The binder covered a stretch of beta strands on osmotically inducible protein C from Listeriaceae, reaching across to the end of the chain and a neighbouring helix. It was a nanobody, numbered here sequentially, like the target, rather than by an antibody scheme. Nothing was measured in a lab: every structure and every effect came from computer prediction.

The target sequence: MELVKNGKVLELVHPNGNWTLIKEEGFSPVQITVAAVAACSGYVYQTLLEKKRIELNDITIHTDYEQDQESAVHVLTKINVTFTVDLVDKSNQAKAEKAVHLVKDACPVAKSLDPSIEINEIVVFK

The starting nanobody: QVQLQESGGGLVQAGGSLRLSCATSTHTSSIKFMAWFRQAPGKEREFVAVLLFPSSLTDYANSVKNRFTISRDNAKNTVYLQMNSLKPEDTAVYYCAASSRAVTIGEPESYDNWGQGTQVTVSS

Predicted structure:
């Protein structure tokens, strides 16, 4: 995996198109870290639902985050991951909600971060 | 159960603005969803807006998108609905609703706590 400089911007090299790692034109390094947690959490949640034989019509993931404004480097303090889920069978809603609580312990990206970072996984249904 | 109290309703001319408030009890840290619904005479309650906790995620009915804003004052345990560019079609009783469990957005039966409602009347 390679990052290259293009002008004053770093890009993550990919055959299908480089990723611009700056907020104005792509995502910042902090935002990529948050996106990695959200994506890992999303894959874990979908796997948990599949194992419970809960079918989805659709899943959308919203994520937001907070940084410590008092520290010199503004470390991450909070990451929220919200799954908006459209279930094929709405009778599975209680099971799907219960399953979301298992995501944190099964997500290797989330588990690899500093444990002082508060990570919240929330589900809402359509 | 959590107690919800709406305020801020009233009579306003079309194109005007109102801000509704929904006060919650100070011991309701378990609330995950706060929403506004409205009910016009002879109609069913319809979804207006929802705010999720602890995230900043919001969602709106298409009929109010870009005119209404749901927000929270974290210090006051109060949720607001800022209503701009009001139309006669917005005339209804507005209800605040809450849930500690996952909801289906737009379905009133998903919410387990309700306020008494506040009347909003928009004159042409």
């Amino acid at each position: 995996m390679e990052l290259v400089k293009n002008g004053k911007v770093l890009e993550l090299v990919h055959p299908n198109g480089n990723w611009t790692l700056i907020k104005e034109e792509g995502f910042s390094p902090v935002q990529i870290t948050v996106a990695a947690v959200a994506a890992c959490s999303g894959y874990v949640y979908q796997t948990l639902l599949e194992k419970k034989r809960i079918e989805l019509n659709d899943i959308t993931i919203h994520t937001d985050y907070e940084q410590d404004q008092e520290s010199a480097v503004h470390v991450l303090t909070k990451i929220n991951v919200t799954f908006t889920v459209d279930l094929v069978d709405k009778s599975n809603q209680a099971k799907a909600e219960k399953a979301v609580h298992l995501v944190k312990d099964a997500c290797p990206v989330a588990k690899s971060l500093d444990p002082s970072i508060e990570i919240n996984e929330i589900v809402v249904f359509k | 159960q959590v107690q919800l109290q709406e305020s801020g309703g009233g009579l306003v001319q079309a194109g005007g603005s109102l801000r509704l408030s929904c006060a919650t009890s100070t011991h309701t840290s378990s609330i995950k969803f706060m929403a506004w619904f409205r009910q016009a005479p002879g109609k069913e309650r319809e979804f207006v807006a929802v705010l999720l906790f602890p995230s900043s995620l919001t969602d709106y009915a298409n009929s109010v998108k870009n005119r209404f804003t749901i927000s929270r004052d974290n210090a006051k345990n109060t949720v607001y609905l800022q209503m701009n560019s009001l139309k006669p079609e917005d005339t209804a009783v507005y209800y605040c609703a809450a849930s500690s469990r996952a909801v289906t957005i737009g379905e009133p039966e998903s919410y387990d706590n309700w306020g008494q409602g506040t009347q909003v009347t928009v004159s042409s």

Each trial mutated the parent sequence, meaning the best design up to that point. Mutated residues always belong to the binder.

Trial 1 changed phenylalanine 33 in CDR1 and serine 55 in CDR2 to tyrosine. They had rested against the target's Val124 and Asn80, respectively. The mutant was predicted to engage the target less tightly than the parent did. It had no reliable modelled position, so neither tyrosine could be singled out.

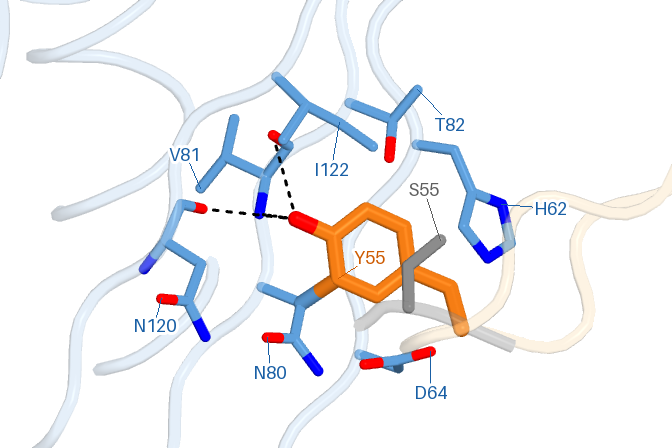
Serine 55 to tyrosine near target Asp64, Asn80 and Thr82, with the old side chain gray, the new one orange and the target blue. Here and below, any dashes link polar atoms that lie close in one sampled model; only those that persist from model to model count as bonds in the text.

Trial 2 combined phenylalanine 53 to valine, proline 54 to glutamate, serine 56 to threonine and isoleucine 105 to glutamate. On the target, Phe53 had grazed Ile122, Pro54 had touched Asn120 and Ile122, and Ser56 had hydrogen-bonded to Asp64. Ile105, in CDR3, had lain against Val124 and paired its backbone with Phe125. The bottom line was no change in predicted binding, and the parent stayed. Glu54 and Glu105 formed salt bridges with target Lys78 and Lys126, perhaps too exposed to water to add much.

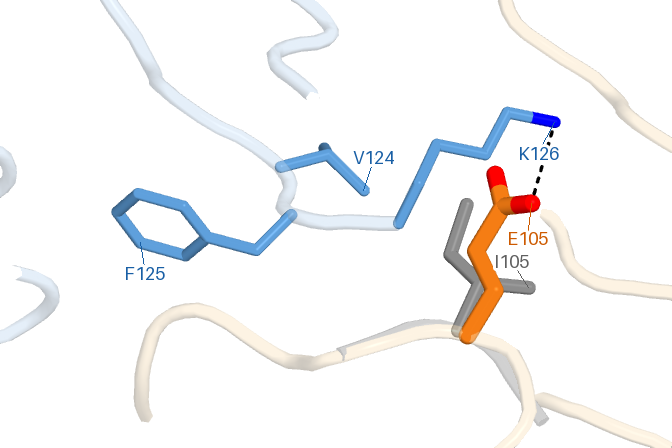
Isoleucine 105 to glutamate beside target Val124, Phe125 and Lys126.

Trial 3 took proline 54 to glutamine, valine 103 to isoleucine, threonine 104 to glutamate and isoleucine 105 to tyrosine. Like Ile105, Val103 had made backbone hydrogen bonds with the target's Phe125, while Thr104 had bonded to Gln93 and touched Phe125 and Lys126. Afterwards, the binder was expected to bind more loosely. No dependable pose emerged, possibly because CDR3's strand pairing was disturbed.

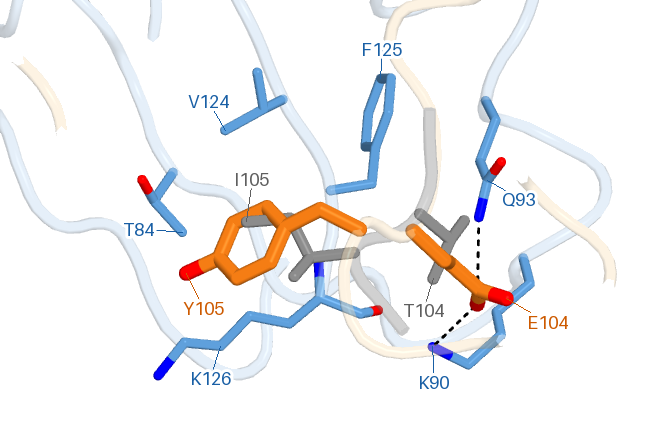
Threonine 104 to glutamate and isoleucine 105 to tyrosine near target Gln93, Val124 and Lys126.

Trial 4 changed only leucine 57, which lay against target His62 and Thr82, to tryptophan. This binder was predicted to hold the target more tightly, and it became the parent sequence. Trp57 kept those neighbours, reached Val124, and hydrogen-bonded to Thr84 and, through a backbone contact, His62. A broad ring with a polar NH probably suited this partly polar sheet.

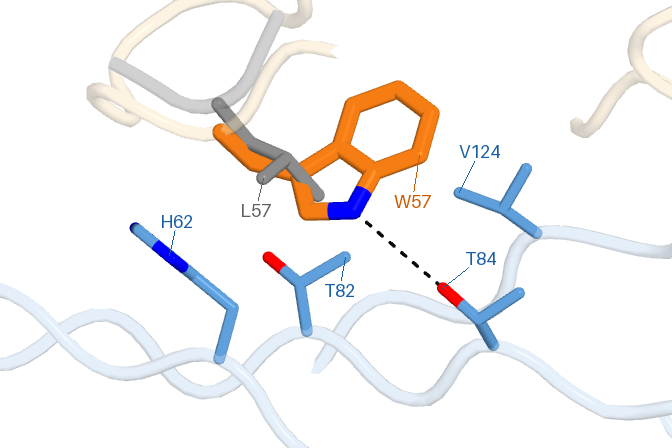
Leucine 57 to tryptophan among target His62, Thr82, Thr84 and Val124.

Trial 5 made phenylalanine 33 and proline 54 leucines, serine 55 alanine and serine 56 glycine. Phe33 had touched target Val124, Pro54 had brushed Lys78, Asn80 and Asn120, and both serines had bonded to Asp64, with Ser56 also reaching His62. The net prediction was poorer binding. Leu33 only skimmed Val124, and the serines' side-chain bonds vanished, losses that new salt bridges elsewhere apparently could not offset.

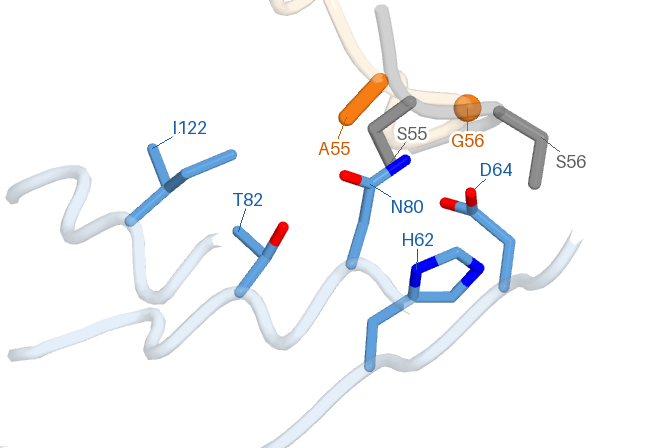
Serine 55 to alanine and serine 56 to glycine near target His62, Asp64 and Asn80.

Trial 6 paired leucine 52 to aspartate with threonine 104 to isoleucine. Leu52 had sat against target Thr82 and Ile122, and Thr104 had bonded to Gln93. With these mutations, the binder was expected to bind far more loosely, and it could not be placed reliably. Burying a charge or removing the hydroxyl could each have been costly.

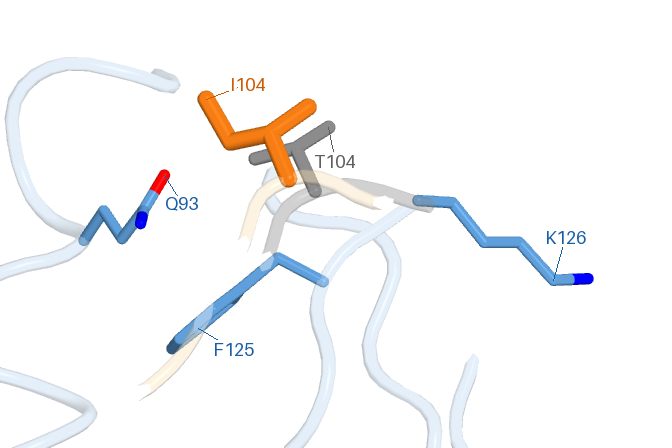
Threonine 104 to isoleucine beside target Gln93, Phe125 and Lys126.

Trial 7 brought threonine 28 to isoleucine, lysine 32 to glutamine, serine 56 to threonine and serine 100 to asparagine. Only Ser56 had been in consistent contact, with target His62 and Asp64. The mutant was predicted to engage more tightly than its parent, and all four mutations were carried forward. Thr56 preserved the serine's bonds and Gln32 just brushed target Ile122, so the contacts did not explain the gain.

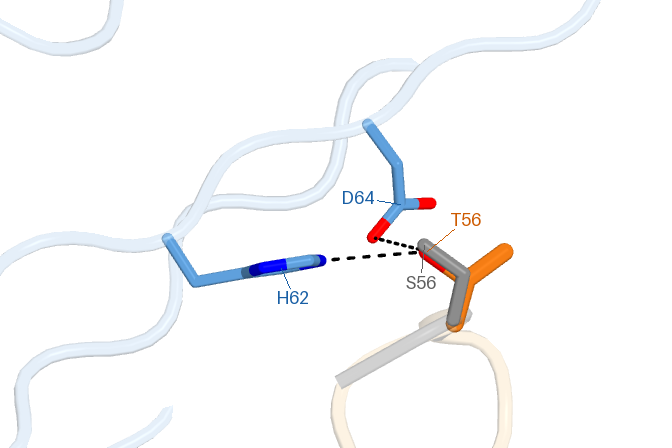
Serine 56 to threonine with target His62 and Asp64.

Trial 8 changed proline 54 and alanine 102 to isoleucine. Pro54 had by then been touching target Lys78, with a backbone bond to Asn80. Ala102 had nestled against Glu97, Val123 and Phe125, with a backbone bond to Glu97. On balance, predicted binding was unaffected, and the parent stayed. Ile54 gained contact with Asn120 and Ile122 while Ile102 lost the Glu97 bond, perhaps an even trade.

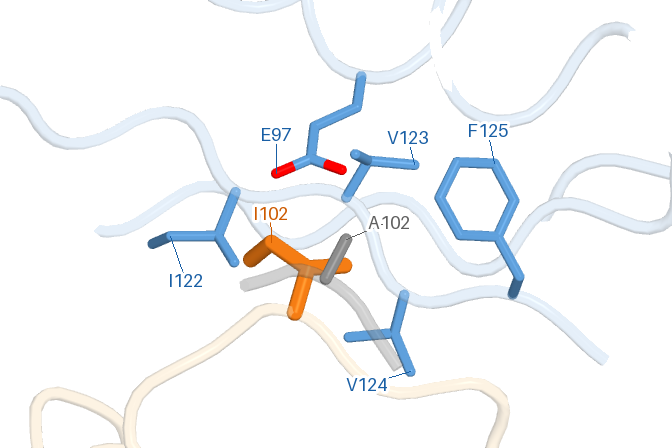
Alanine 102 to isoleucine near target Glu97, Val123 and Phe125.

Trial 9 changed proline 54, beside target Lys78 and Asn80, to lysine. The binder was expected to bind as before, and the mutation was set aside. Lys54 kept the backbone bond to Asn80, suggesting that the side chain mattered little here.

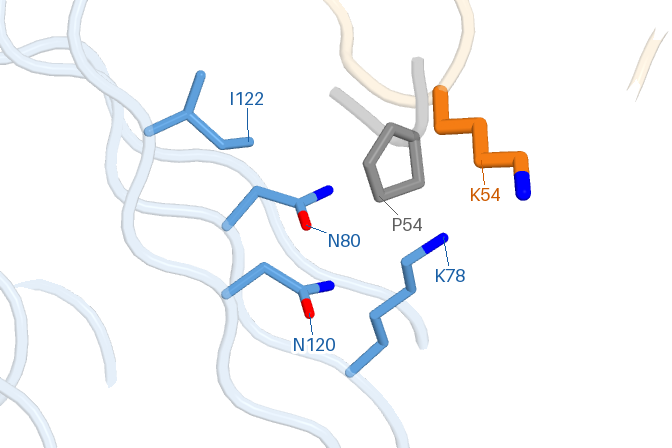
Proline 54 to lysine near target Lys78 and Asn80.

Trial 10 combined threonine 56 to asparagine, arginine 101 to histidine, valine 103 to tyrosine and isoleucine 105 to phenylalanine. Thr56 had bonded to target His62 and Asp64, Arg101 had grazed Glu97, and the other two had paired with Phe125. This binder was predicted to engage far less tightly than the parent. It had no trustworthy pose, and with both CDR2 and CDR3 altered, the cause stayed open.

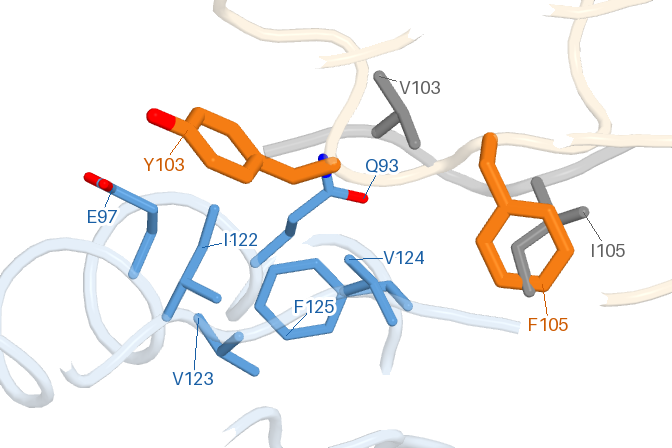
Valine 103 to tyrosine and isoleucine 105 to phenylalanine near target Val124 and Phe125.

Trial 11 took phenylalanine 53 to glycine, serine 55 to tyrosine, alanine 102 to valine and valine 103 to glutamate. Phe53 had lacked a lasting partner, while the others had met target Asp64, Glu97 and Phe125, respectively. The computed verdict was much poorer binding. Again no pose was dependable, and Tyr55, shared with trial 1, was one suspect.

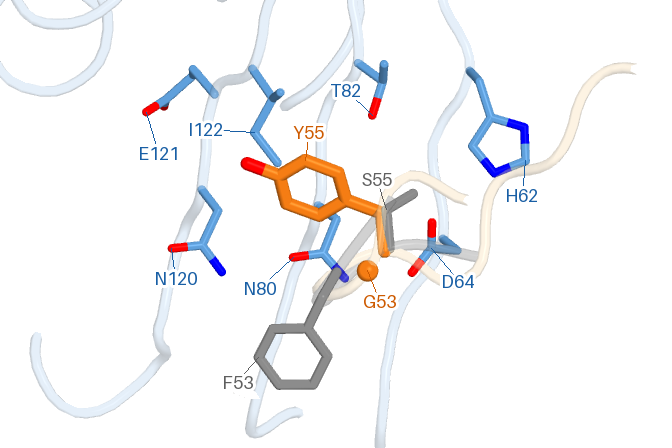
Serine 55 to tyrosine and phenylalanine 53 to glycine, overlaid on the parent's pose near target Asp64, Asn80 and Ile122.

Trial 12 changed arginine 101, at the fringe of target Glu97, to histidine, and valine 103, paired with Phe125, to tryptophan. Afterwards, the binder was expected to bind far more loosely. Trp103 touched target Ala94 but lost the backbone pairing, and the binder's Ala102 left Glu97 and Phe125. The large ring may have displaced the loop, though His101 could have contributed.

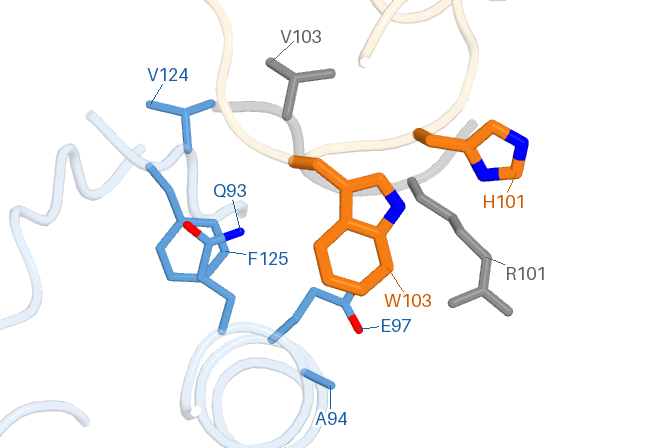
Valine 103 to tryptophan and arginine 101 to histidine near target Ala94, Glu97 and Phe125.

Trial 13 joined phenylalanine 53 to valine with proline 54 to lysine. Of the old pair, only Pro54 had held the target, at Lys78 and Asn80. The mutant was predicted to engage more tightly and became the parent sequence. No new contact explained this. Since Lys54 alone had been neutral, Val53 or the combination presumably helped, perhaps through loop shape.

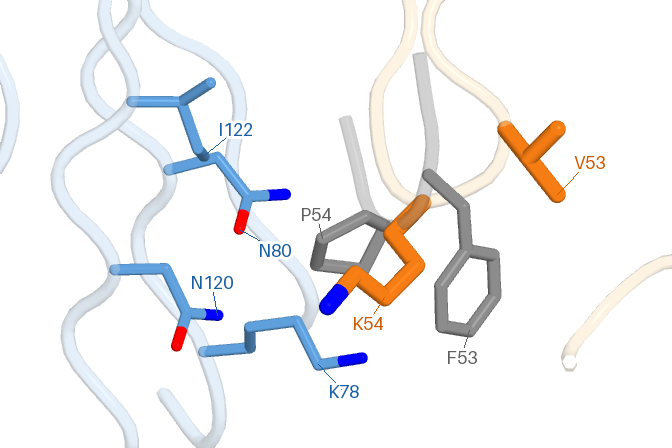
Proline 54 to lysine and phenylalanine 53 to valine near target Lys78, Asn80 and Ile122.

Trial 14 changed valine 103, the backbone partner of target Phe125, to leucine. The upshot was unchanged predicted binding, so valine stayed. Leu103 preserved the pairing and touched Val124, while the binder's Ala102 lost contact with Phe125. Keeping the backbone in register probably mattered most.

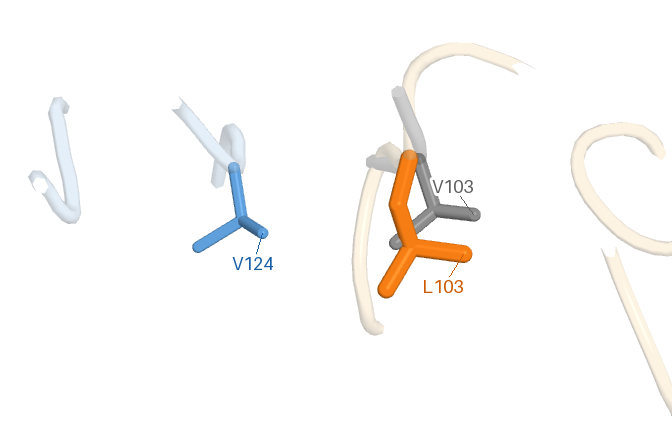
Valine 103 to leucine beside target Val124.

Trial 15 combined phenylalanine 33 to tyrosine, serine 55 to leucine, threonine 56 to glycine and isoleucine 105 to asparagine. Phe33 and Ile105 had touched target Val124, and Ser55 and Thr56 had bonded to Asp64. With these mutations, the binder was expected to bind far more loosely. It found no convincing placement, and either patch could have been responsible.

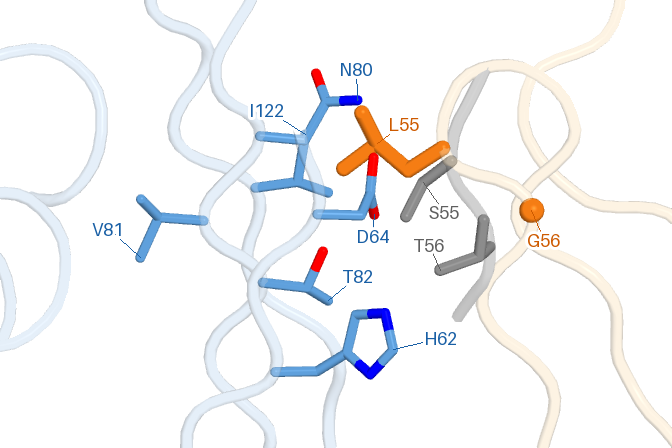
Serine 55 to leucine and threonine 56 to glycine, overlaid on the parent's pose near target His62, Asp64 and Asn80.

Trial 16 changed isoleucine 105, which lay against target Val124 and paired with Phe125, to arginine. This binder was predicted to engage less tightly than the parent. Arg105 kept the backbone pairing but lost Val124, and its charge may have been unwelcome near Lys126. Glutamate in trial 2 had kept that contact and carried the opposite charge.

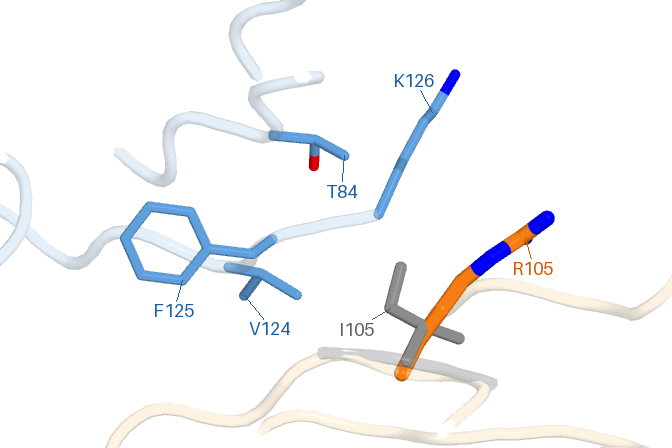
Isoleucine 105 to arginine near target Val124 and Lys126.

Trial 17 changed serine 55, bonded to target Asp64 and resting against Asn80, to leucine. The bottom line was much poorer predicted binding, with no reliable pose. Alanine here had still allowed docking, whereas every leucine or tyrosine variant had not, suggesting a site too cramped for bulk.

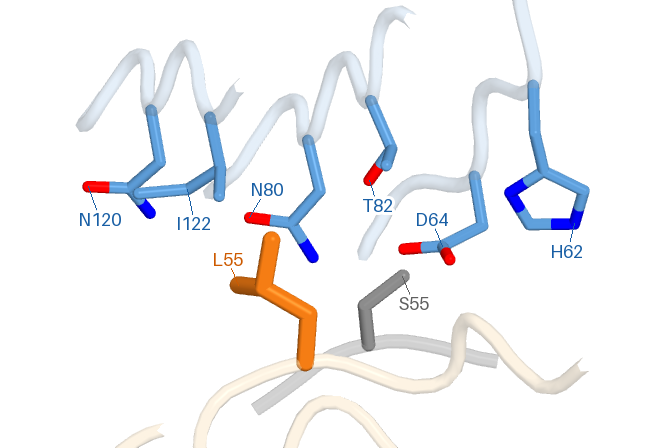
Serine 55 to leucine near target Asp64, Asn80 and Thr82.

The best design was therefore that of trial 13, carrying Ile28, Gln32, Val53, Lys54, Thr56, Trp57 and Asn100. It was predicted to bind far better than the start, although confidence in its modelled interface was only moderate.

The final sequence: QVQLQESGGGLVQAGGSLRLSCATSTHISSIQFMAWFRQAPGKEREFVAVLLVKSTWTDYANSVKNRFTISRDNAKNTVYLQMNSLKPEDTAVYYCAASNRAVTIGEPESYDNWGQGTQVTVSS

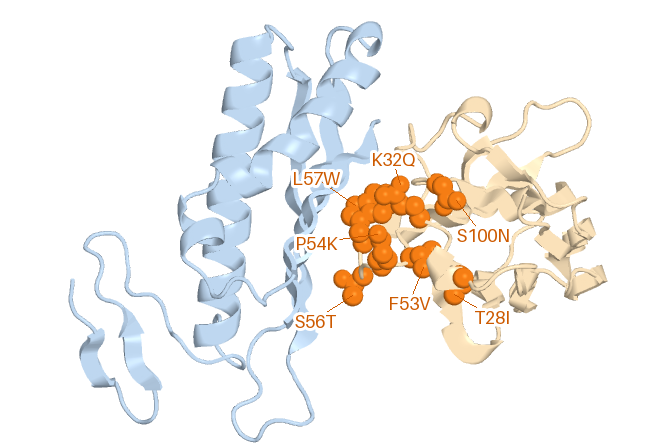
The whole final complex, with the target pale blue, the binder pale orange and the side chains changed from the start as orange spheres.

The predictions favored a binder with two anchors. In CDR2, they favored a small serine at 55 and a hydroxyl side chain at 56 facing the target's Asp64 and His62, with tryptophan at 57 spread over Thr82, Thr84 and Val124. In CDR3, they favored backbone pairing with target Phe125, supported by valine or leucine at 103 and isoleucine at 105. The binder's Phe33, Leu52 and Thr104 stayed in every improved design, though none was tested alone, while position 54 was tolerant. The clearest things to avoid were bulk at 55 and arginine at 105, with large rings at 103 also suspect.